# Mutating a minibinder against ribosomal protein uS5

The target was uS5, a protein of the small ribosomal subunit, from Similichlamydia. The site covered part of its β-sheet and the neighboring helices, which a 65-residue minibinder met with a short strand, the flanking loops and its second helix. All structures and binding outcomes here were computed predictions, and none was measured experimentally.

Target sequence: MSKDKEKGGVQERVLFVGRCSKVVKGGRRFSFFAVVVAGNGDGKVGFAMSKANELSDCIRRGGELAKRNLIEFEREGGTVPHTVRVRWDGTVVMIKPARPGTGLIAGSCVRNILELAGIRDAVAKLYGSNNKSNQVHATFRALKRFRNRRELMQLRKTG

Starting binder: DEEETEYYANQDMRASPRRIRNLKRIIRELEEDIEFYKDTDPDYVRVARQLLRFFEKLLREAEAQ

Modelled complex:
């Protein structure tokens, strides 16, 4: 039996599961949908959305794809370097830094992503649509917006 | 083809009373759907049973923490 923990790096978490329905002649057909997040706990995190006729296949494939789609983002210790506020379709995410010991004050979706990304202290809020896909997309867009001090100093020099 | 997706919100990493209540609610709703549709919509029941098993596993894990 092989152990997924041999490299000690990337953990995955099923963030949402669901069923899909599709109108066809004669009624409806159902399948599964899953949103899986993967992260190394150290600044790399990714997600995938998968569909399959069996839930176990859906989750397995989602996990495999999420691990291939990790992004890097800027952190400052156990928190984020500054506040960001981003929109994805009808959903807005705001993420802001917090002092050590604050913990993650966030809704379940954002909290799970930040935990796998290695953030221990932050405050986040979701506004607008309850669409789960949009919530995940908005959160990842927010992560891509973080800049560190070196990057900010470099932008001043070039611009 | 028109497609609709219905999500079941699933996990907080920590076992909390709120998480356990939410899991129990989801399980109860799935059990009710299975009973209601068992003779009329077998494809839905197939999907509901797999979701039920998944959330029952999550509940067992949460209660074991």
């Amino acid at each position: 039996m092989s152990k997924d923990k041999e490299k000690g790096g990337v953990q995955e978490r099923v963030l949402f599961v669901g069923r899909c329905s599709k109108v066809v002649k004669g009624g409806r057909r159902f399948s599964f949908f899953a949103v899986v997040v993967a992260g190394n706990g150290d600044g790399k995190v990714g997600f995938a959305m998968s569909k399959a006729n069996e839930l176990s296949d859906c989750i397995r494939r989602g996990g495999e794809l999420a691990k291939r789609n990790l992004i890097e983002f800027e952190r400052e210790g156990g928190t984020v370097p500054h506040t960001v506020r981003v929109r994805w379709d009808g959903t807005v995410v705001m993420i802001k830094p917090a002092r050590p010991g604050t913990g993650l004050i966030a809704g379940s979706c954002v909290r799970n992503i930040l935990e796998l990304a290695g953030i221990r202290d932050a405050v986040a809020k979701l506004y607008g649509s309850n669409n789960k896909s949009n919530q995940v997309h908005a959160t990842f867009r927010a992560l891509k917006r973080f800049r560190n001090r070196r990057e900010l100093m470099q932008l001043r020099k070039t611009g | 083809d028109e497609e609709e997706t219905e999500y079941y919100a699933n996990q907080d990493m920590r076992a909390s009373p709120r998480r356990i209540r939410n899991l129990k609610r989801i399980i109860r709703e799935l059990e009710e759907d299975i009973e209601f549709y068992k003779d009329t919509d077998p494809d839905y029941v197939r999907v509901a049973r797999q979701l039920l098993r998944f959330f029952e596993k999550l509940l067992r894990e949460a209660e074991a923490q």

Each mutant was made from the best design so far, the incumbent, and compared with it. Mutations always refer to the binder.

## The second helix and the N-terminal loop

The first mutant, L51T, changed a helix leucine that rested against target F32. Bearing this substitution, the binder was predicted to bind far less strongly, and it could not be placed reliably on the target. Threonine is shorter, more polar and less suited to helices, so it probably made a poor partner for the aromatic ring.

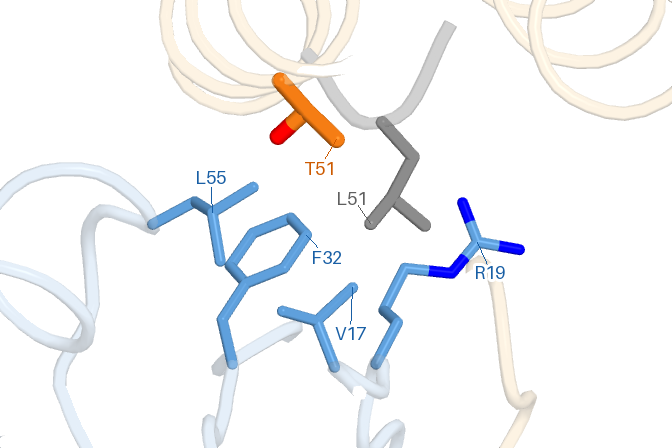
L51T near target V17, R19, F32 and L55, with the old side chain gray, the new one orange and target residues blue. Only one of the repeated predictions is pictured each time, with dashes for its possible hydrogen bonds; only those that persist from model to model count as bonds in the text.

E3D+K57M changed a loop glutamate that touched target C20 and formed a salt bridge with target K51, plus a helix lysine with no steady contact. Predicted binding moved upward, and this mutant became the incumbent. Binder D3 made a backbone hydrogen bond with target S21, binder E4 took over the salt bridge, and binder E6 settled against target F33 and K132. The methionine found no lasting partner, which suggested that the loop rearrangement mattered, though neither mutation was tested alone.

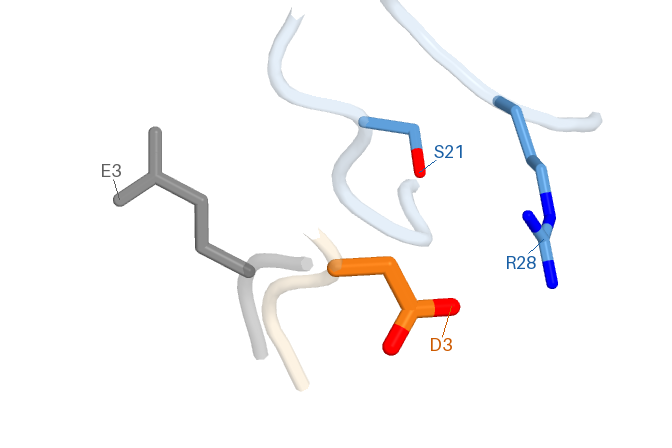
E3D near target S21 and R28, with the old binder overlaid on the new pose.

## The strand and the helix face beside it

E6K+Y8W+R14M+V47I altered several regions. Binder E6 had touched target F33 and K132, while binder Y8 lay against target F16 and S108. Binder R14 sat near the like-charged target R111, and binder V47 nestled among target R19, F30 and F32. With these mutations, the binder was expected to bind much less tightly. No dependable pose emerged, and the cause could not be assigned to any one change.

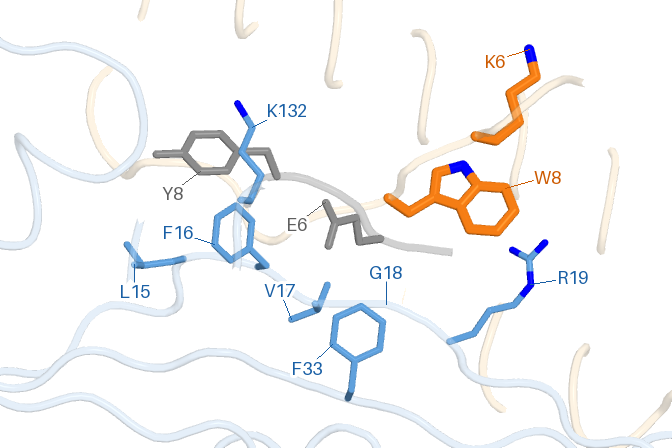
Y8W and E6K overlaid on the earlier pose, near target F16, R19, F33 and K132.

D41R+L51V replaced a loop aspartate that grazed target F30 and the leucine on target F32. Predicted affinity fell sharply, leaving no trustworthy pose. Valine is hydrophobic but shares threonine's short, branched shape, so leucine's reach may have mattered. The added arginine could also have contributed.

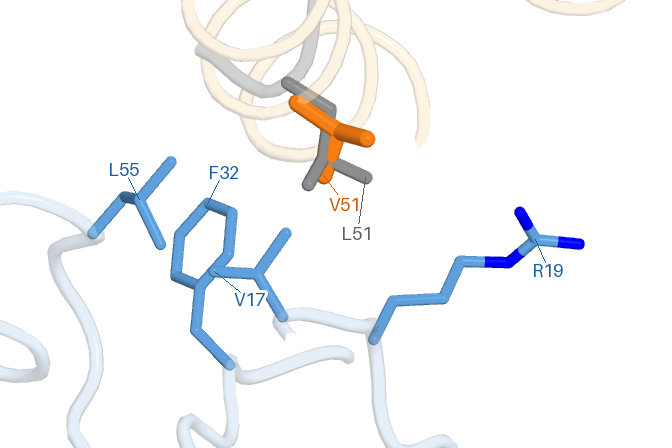
L51V overlaid on the earlier pose, near target V17, R19, F32 and L55.

Y8D+N10L removed the tyrosine, which also hydrogen-bonded to the backbone of target S108 and C109, and an asparagine whose backbone paired with target L15. Judged against the incumbent, the pair conferred essentially no change in predicted binding and was not kept. Binder D8 made only glancing contacts, while binder L10 preserved the backbone bond and leaned on target L15 and S108. The leucine may have made up for the missing ring.

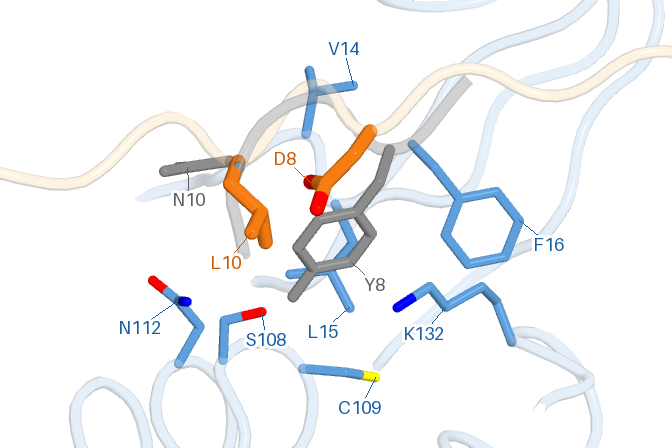
N10L and Y8D near target L15, F16, S108 and C109.

Y7M+F55Y changed two residues that met target V17, the strand tyrosine through its backbone and the helix phenylalanine through its ring. The tyrosine also touched target G18 and hydrogen-bonded to target R19. Computationally, this mutant bound very unfavorably compared with the incumbent, and its placement was uncertain. Either losing the strand's ring or adding a hydroxyl at a nonpolar contact could have been responsible.

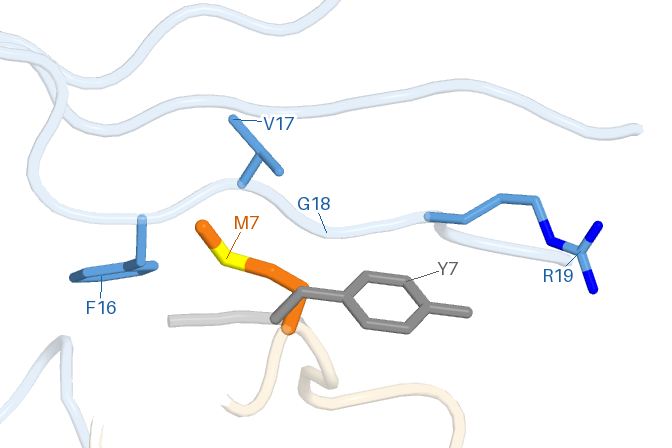
Y7M near target F16, V17, G18 and R19.

E6D+V47I shortened the glutamate lying on target F33 and K132 and enlarged the valine among target R19, F30 and F32. Bearing both, the binder was predicted to bind less strongly. Binder D6 formed a backbone bond and a salt bridge with target R19, and binder I47 additionally reached target S31. However, binder T5 and A9 lost their contacts with target R19 and V14, respectively. The new interactions apparently came at the cost of the strand's fit.

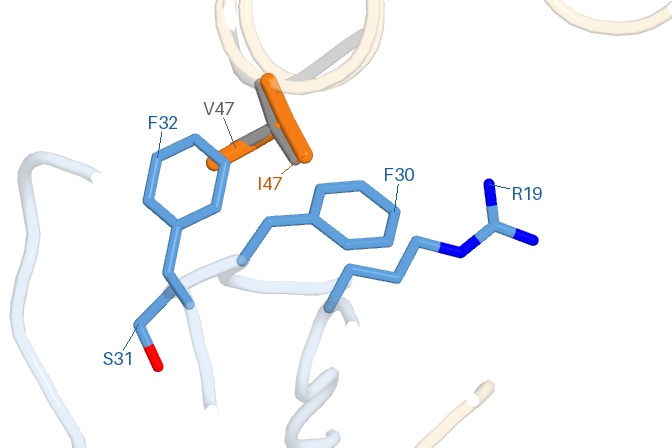
V47I near target R19, F30, S31 and F32.

## The flanking loops and the hydrophobic patch

M13S replaced a loop methionine that only brushed target R13 and E115. Predicted binding showed no real movement, so the incumbent stayed. The serine made no steady contact, and binder E4 lost its salt bridge to target K51. Neither that bridge nor the methionine seemed to contribute much.

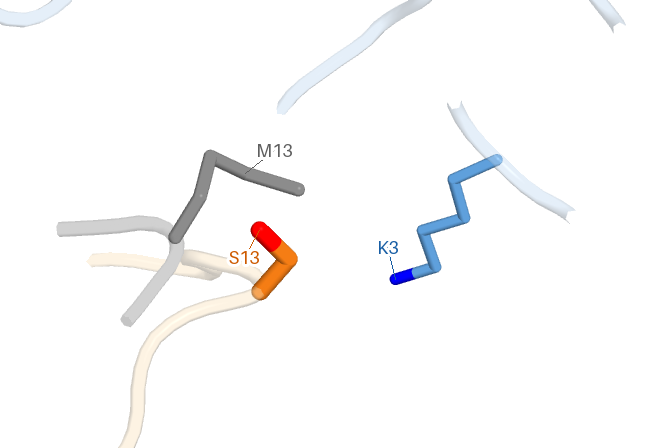
M13S and target K3, with the old binder overlaid on the new pose.

R14H+Y44F changed the arginine near target R111 and a helix tyrosine lying against target R19 and F30. The binder was expected to bind about as tightly, and the pair was not carried forward. Binder H14 skimmed target R111 and E115, while binder F44 kept the tyrosine's contacts, suggesting that the hydroxyl was dispensable.

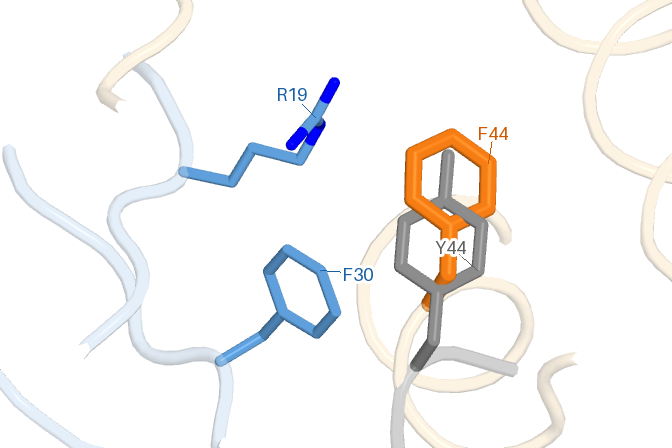
Y44F near target R19 and F30.

E2L+Y8G+R46K+L51V changed a glutamate lightly touching target S21 and K51, the tyrosine on target F16, an arginine hydrogen-bonded to the backbone of target F30 and N53, and the leucine on target F32. Modelled affinity fell steeply, with no reliable pose. This fit the earlier results for shortening binder L51, although a flexible glycine in the strand or the loss of arginine's bonds might also have hurt.

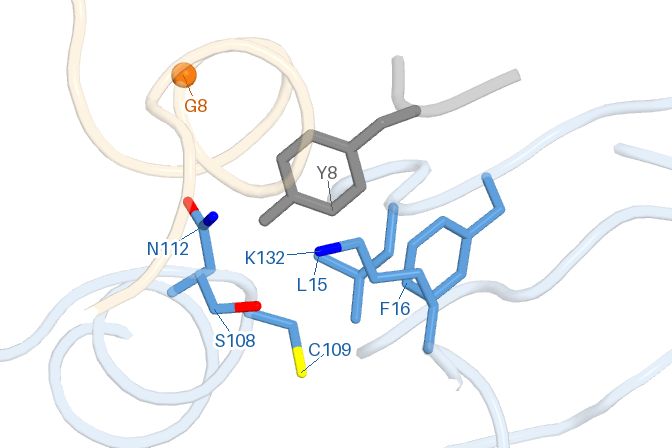
Y8G overlaid on the earlier pose, near target L15, F16, S108 and C109.

Q11I+F55Y altered a loop glutamine in faint contact with target N112 and the phenylalanine on target V17. Against the incumbent, it conferred greatly diminished predicted binding, and no convincing complex formed. Both mutants containing F55Y had now fared badly, which cast suspicion on the hydroxyl without isolating it.

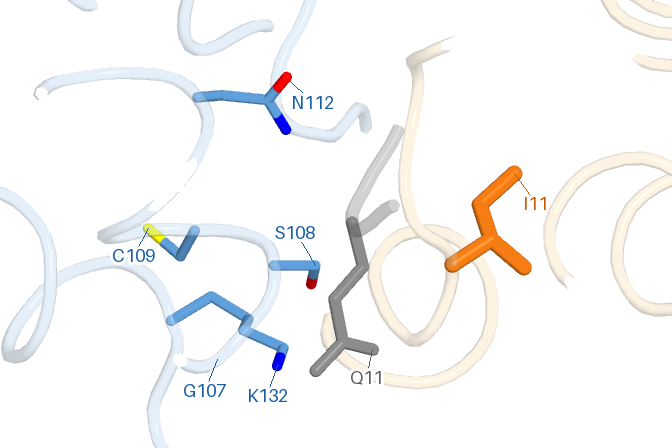
Q11I near target S108, C109 and N112.

V47L changed only the valine seated among target R19, F30 and F32. Computationally, it bound far less favorably than the incumbent and had no well-defined placement. Leucine is also hydrophobic, so shape was the likely problem: its longer, differently branched side chain may not have fit.

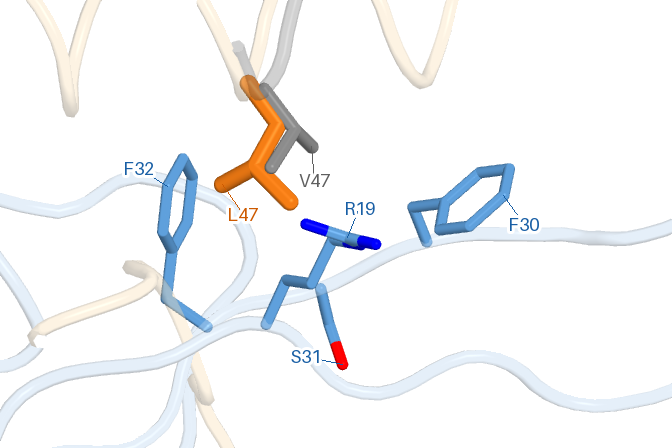
V47L overlaid on the earlier pose, near target R19, F30, S31 and F32.

E2P replaced the glutamate that grazed target S21 and K51. Bearing the proline, the binder was predicted to bind with roughly unchanged strength, and the incumbent stood. Binder P2 still brushed target S21, while binder D3 lost its backbone bond to that serine. This end of the chain appeared forgiving.

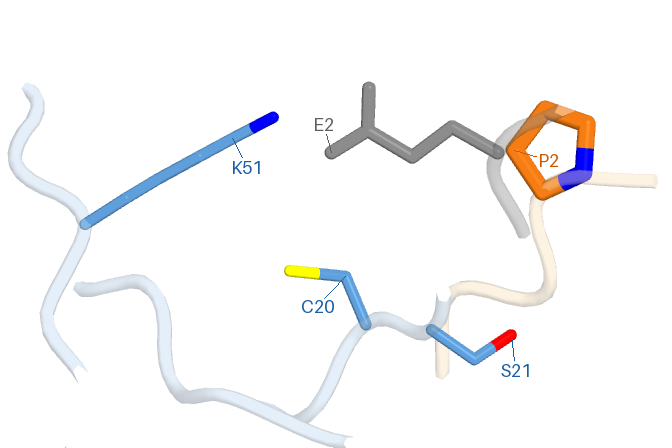
E2P near target C20, S21 and K51.

E6L+Q11R+D41N+L51Q changed the glutamate on target F33 and K132, two loop residues at the fringes of target N112 and F30, and the leucine on target F32. Predicted binding went steeply downward, and the pose was too uncertain to interpret. A polar glutamine against the aromatic ring was a plausible cause, though the other mutations could not be excluded.

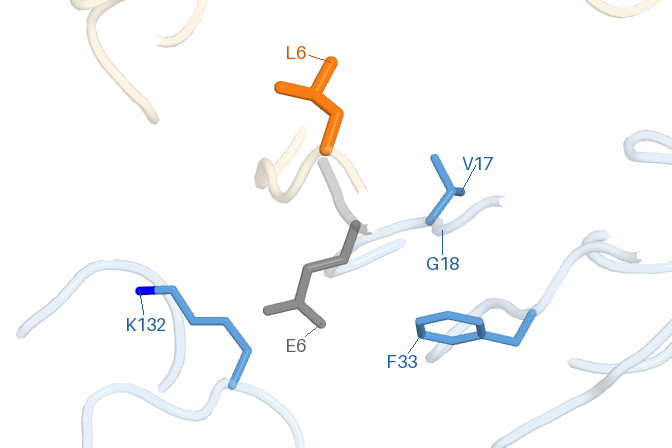
E6L near target V17, G18, F33 and K132.

## The helix rim and the loop after the strand

Y44R replaced the tyrosine lying against target R19 and F30. With it, the binder was expected to bind more tightly, and this mutant became the incumbent. Binder R44 stayed against target F30 but brought a positive charge close to target R19, which would normally be unfavorable. Meanwhile, binder D33 gained a salt bridge to target R19. Removing the ring may have let that pair meet, outweighing the repulsion.

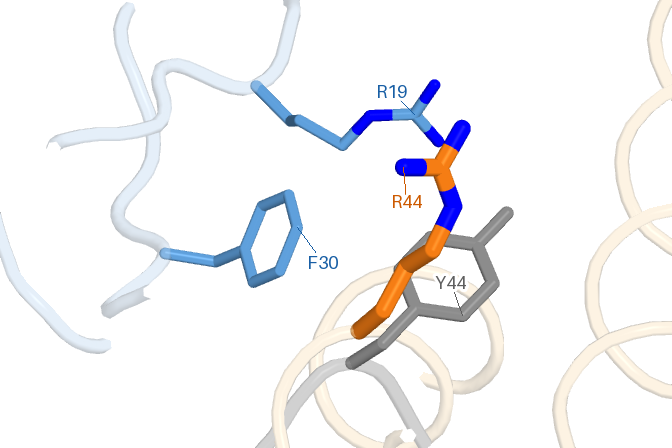
Y44R near target R19 and F30.

E2M+Y8G+D43N+F54Y changed a glutamate now salt-bridged to target K51, the tyrosine on target F16 and S108, an aspartate bonded to the backbone of target F30, and a phenylalanine surrounded by target V14, V17, L55 and I59. Predicted affinity fell far, and no credible pose remained. A hydroxyl in that nonpolar cluster could have been costly, but so could the glycine or the altered polar contacts.

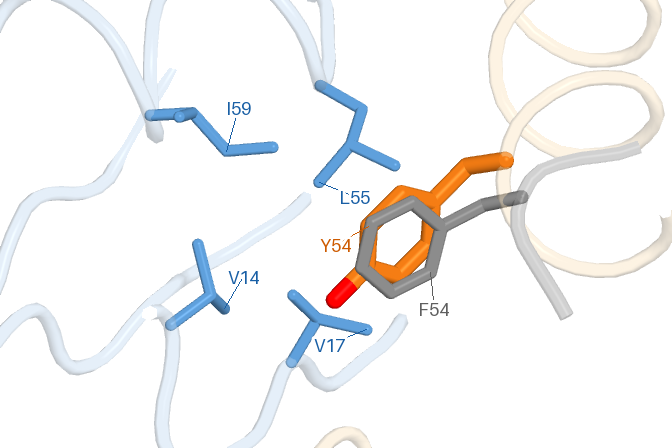
F54Y near target V14, V17, L55 and I59.

Y8F+A48D removed the tyrosine hydroxyl, from a residue hydrogen-bonded to target S108 and C109, and replaced a helix alanine with no steady contact. Judged against the incumbent, it conferred no clear change in predicted binding and was set aside. Binder F8 only brushed target L15, F16 and S108, while binder D48 formed a salt bridge with target R19. The effects may have cancelled, or both may have been small.

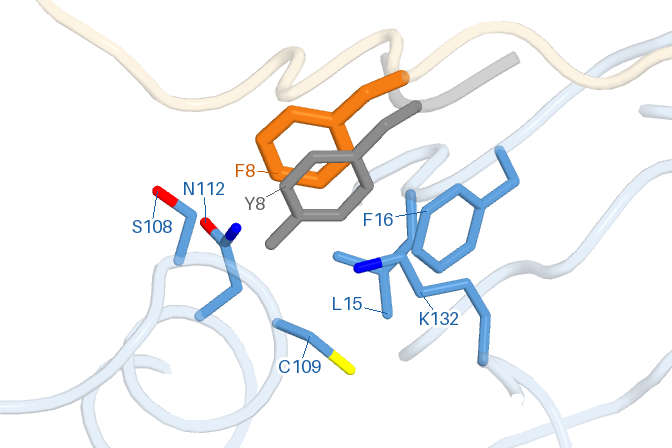
Y8F near target L15, F16, S108 and C109.

Y8F+N10G+Q11G+M57K changed the same tyrosine, an asparagine bonded to target L15 and N112, a glutamine now bonded to target V14, and the methionine that lacked a partner. Computationally, this mutant bound favorably compared with the incumbent and replaced it. Binder F8 sat against target L15, F16 and S108. The backbone of binder G10 bonded to target V14 and L15, and that of binder G11 to target R13 and N112. Farther away, binder E2 and D3 gained backbone bonds to target R19, while binder R46 lost a salt bridge to target E54. Glycine's conformational freedom may have let the loop lie closer and seat the ring, but no mutation could be credited alone.

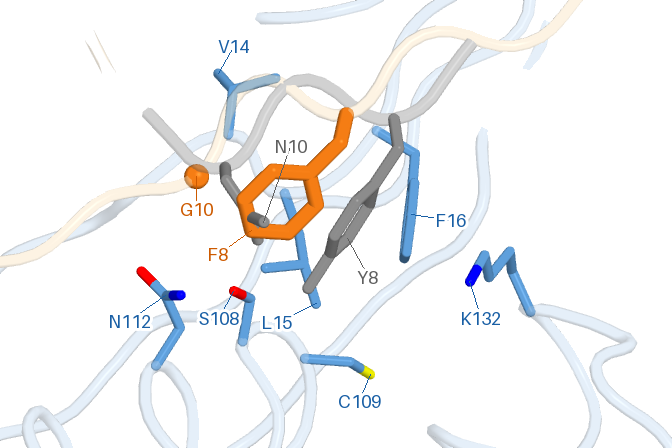
Y8F and N10G near target V14, L15, F16, S108 and N112.

## The whole interface

That mutant was the best overall and was predicted to bind far better than the starting design, in a confidently modelled pose. It carried E3D+Y8F+N10G+Q11G+Y44R, with position 57 back at lysine.

Final binder: DEDETEYFAGGDMRASPRRIRNLKRIIRELEEDIEFYKDTDPDRVRVARQLLRFFEKLLREAEAQ

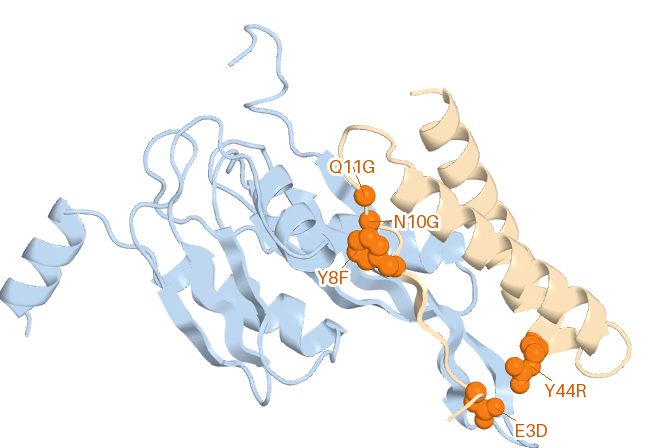
The final complex, with the target pale blue, the binder pale orange and side chains that differ from the start as orange spheres.

The predictions favored a binder that paired its backbone with the target's sheet and covered the adjacent hydrophobic patch with a helix. Binder T5, Y7, A9 and G10 supplied the pairing, along target V14 to R19. Phenylalanine at binder position 8 worked well together with glycines at 10 and 11. At the rim, arginine was favored over tyrosine at binder position 44, while binder D43, R46 and Q50 provided hydrogen bonds to the target's backbone. Binder positions 2, 13 and 14 tolerated some change.

On the helix, the predictions favored keeping binder V47 and L51 against target F32, and binder F54 and F55 against target V17. The clearest changes to avoid were V47L and L51T, each tested alone. Other replacements at those positions, and tyrosine at 54 or 55, fared poorly too, but appeared only in combinations. This patch seemed to want nonpolar side chains of closely matched shape: a compact valine, a full-length leucine and two rings without hydroxyls.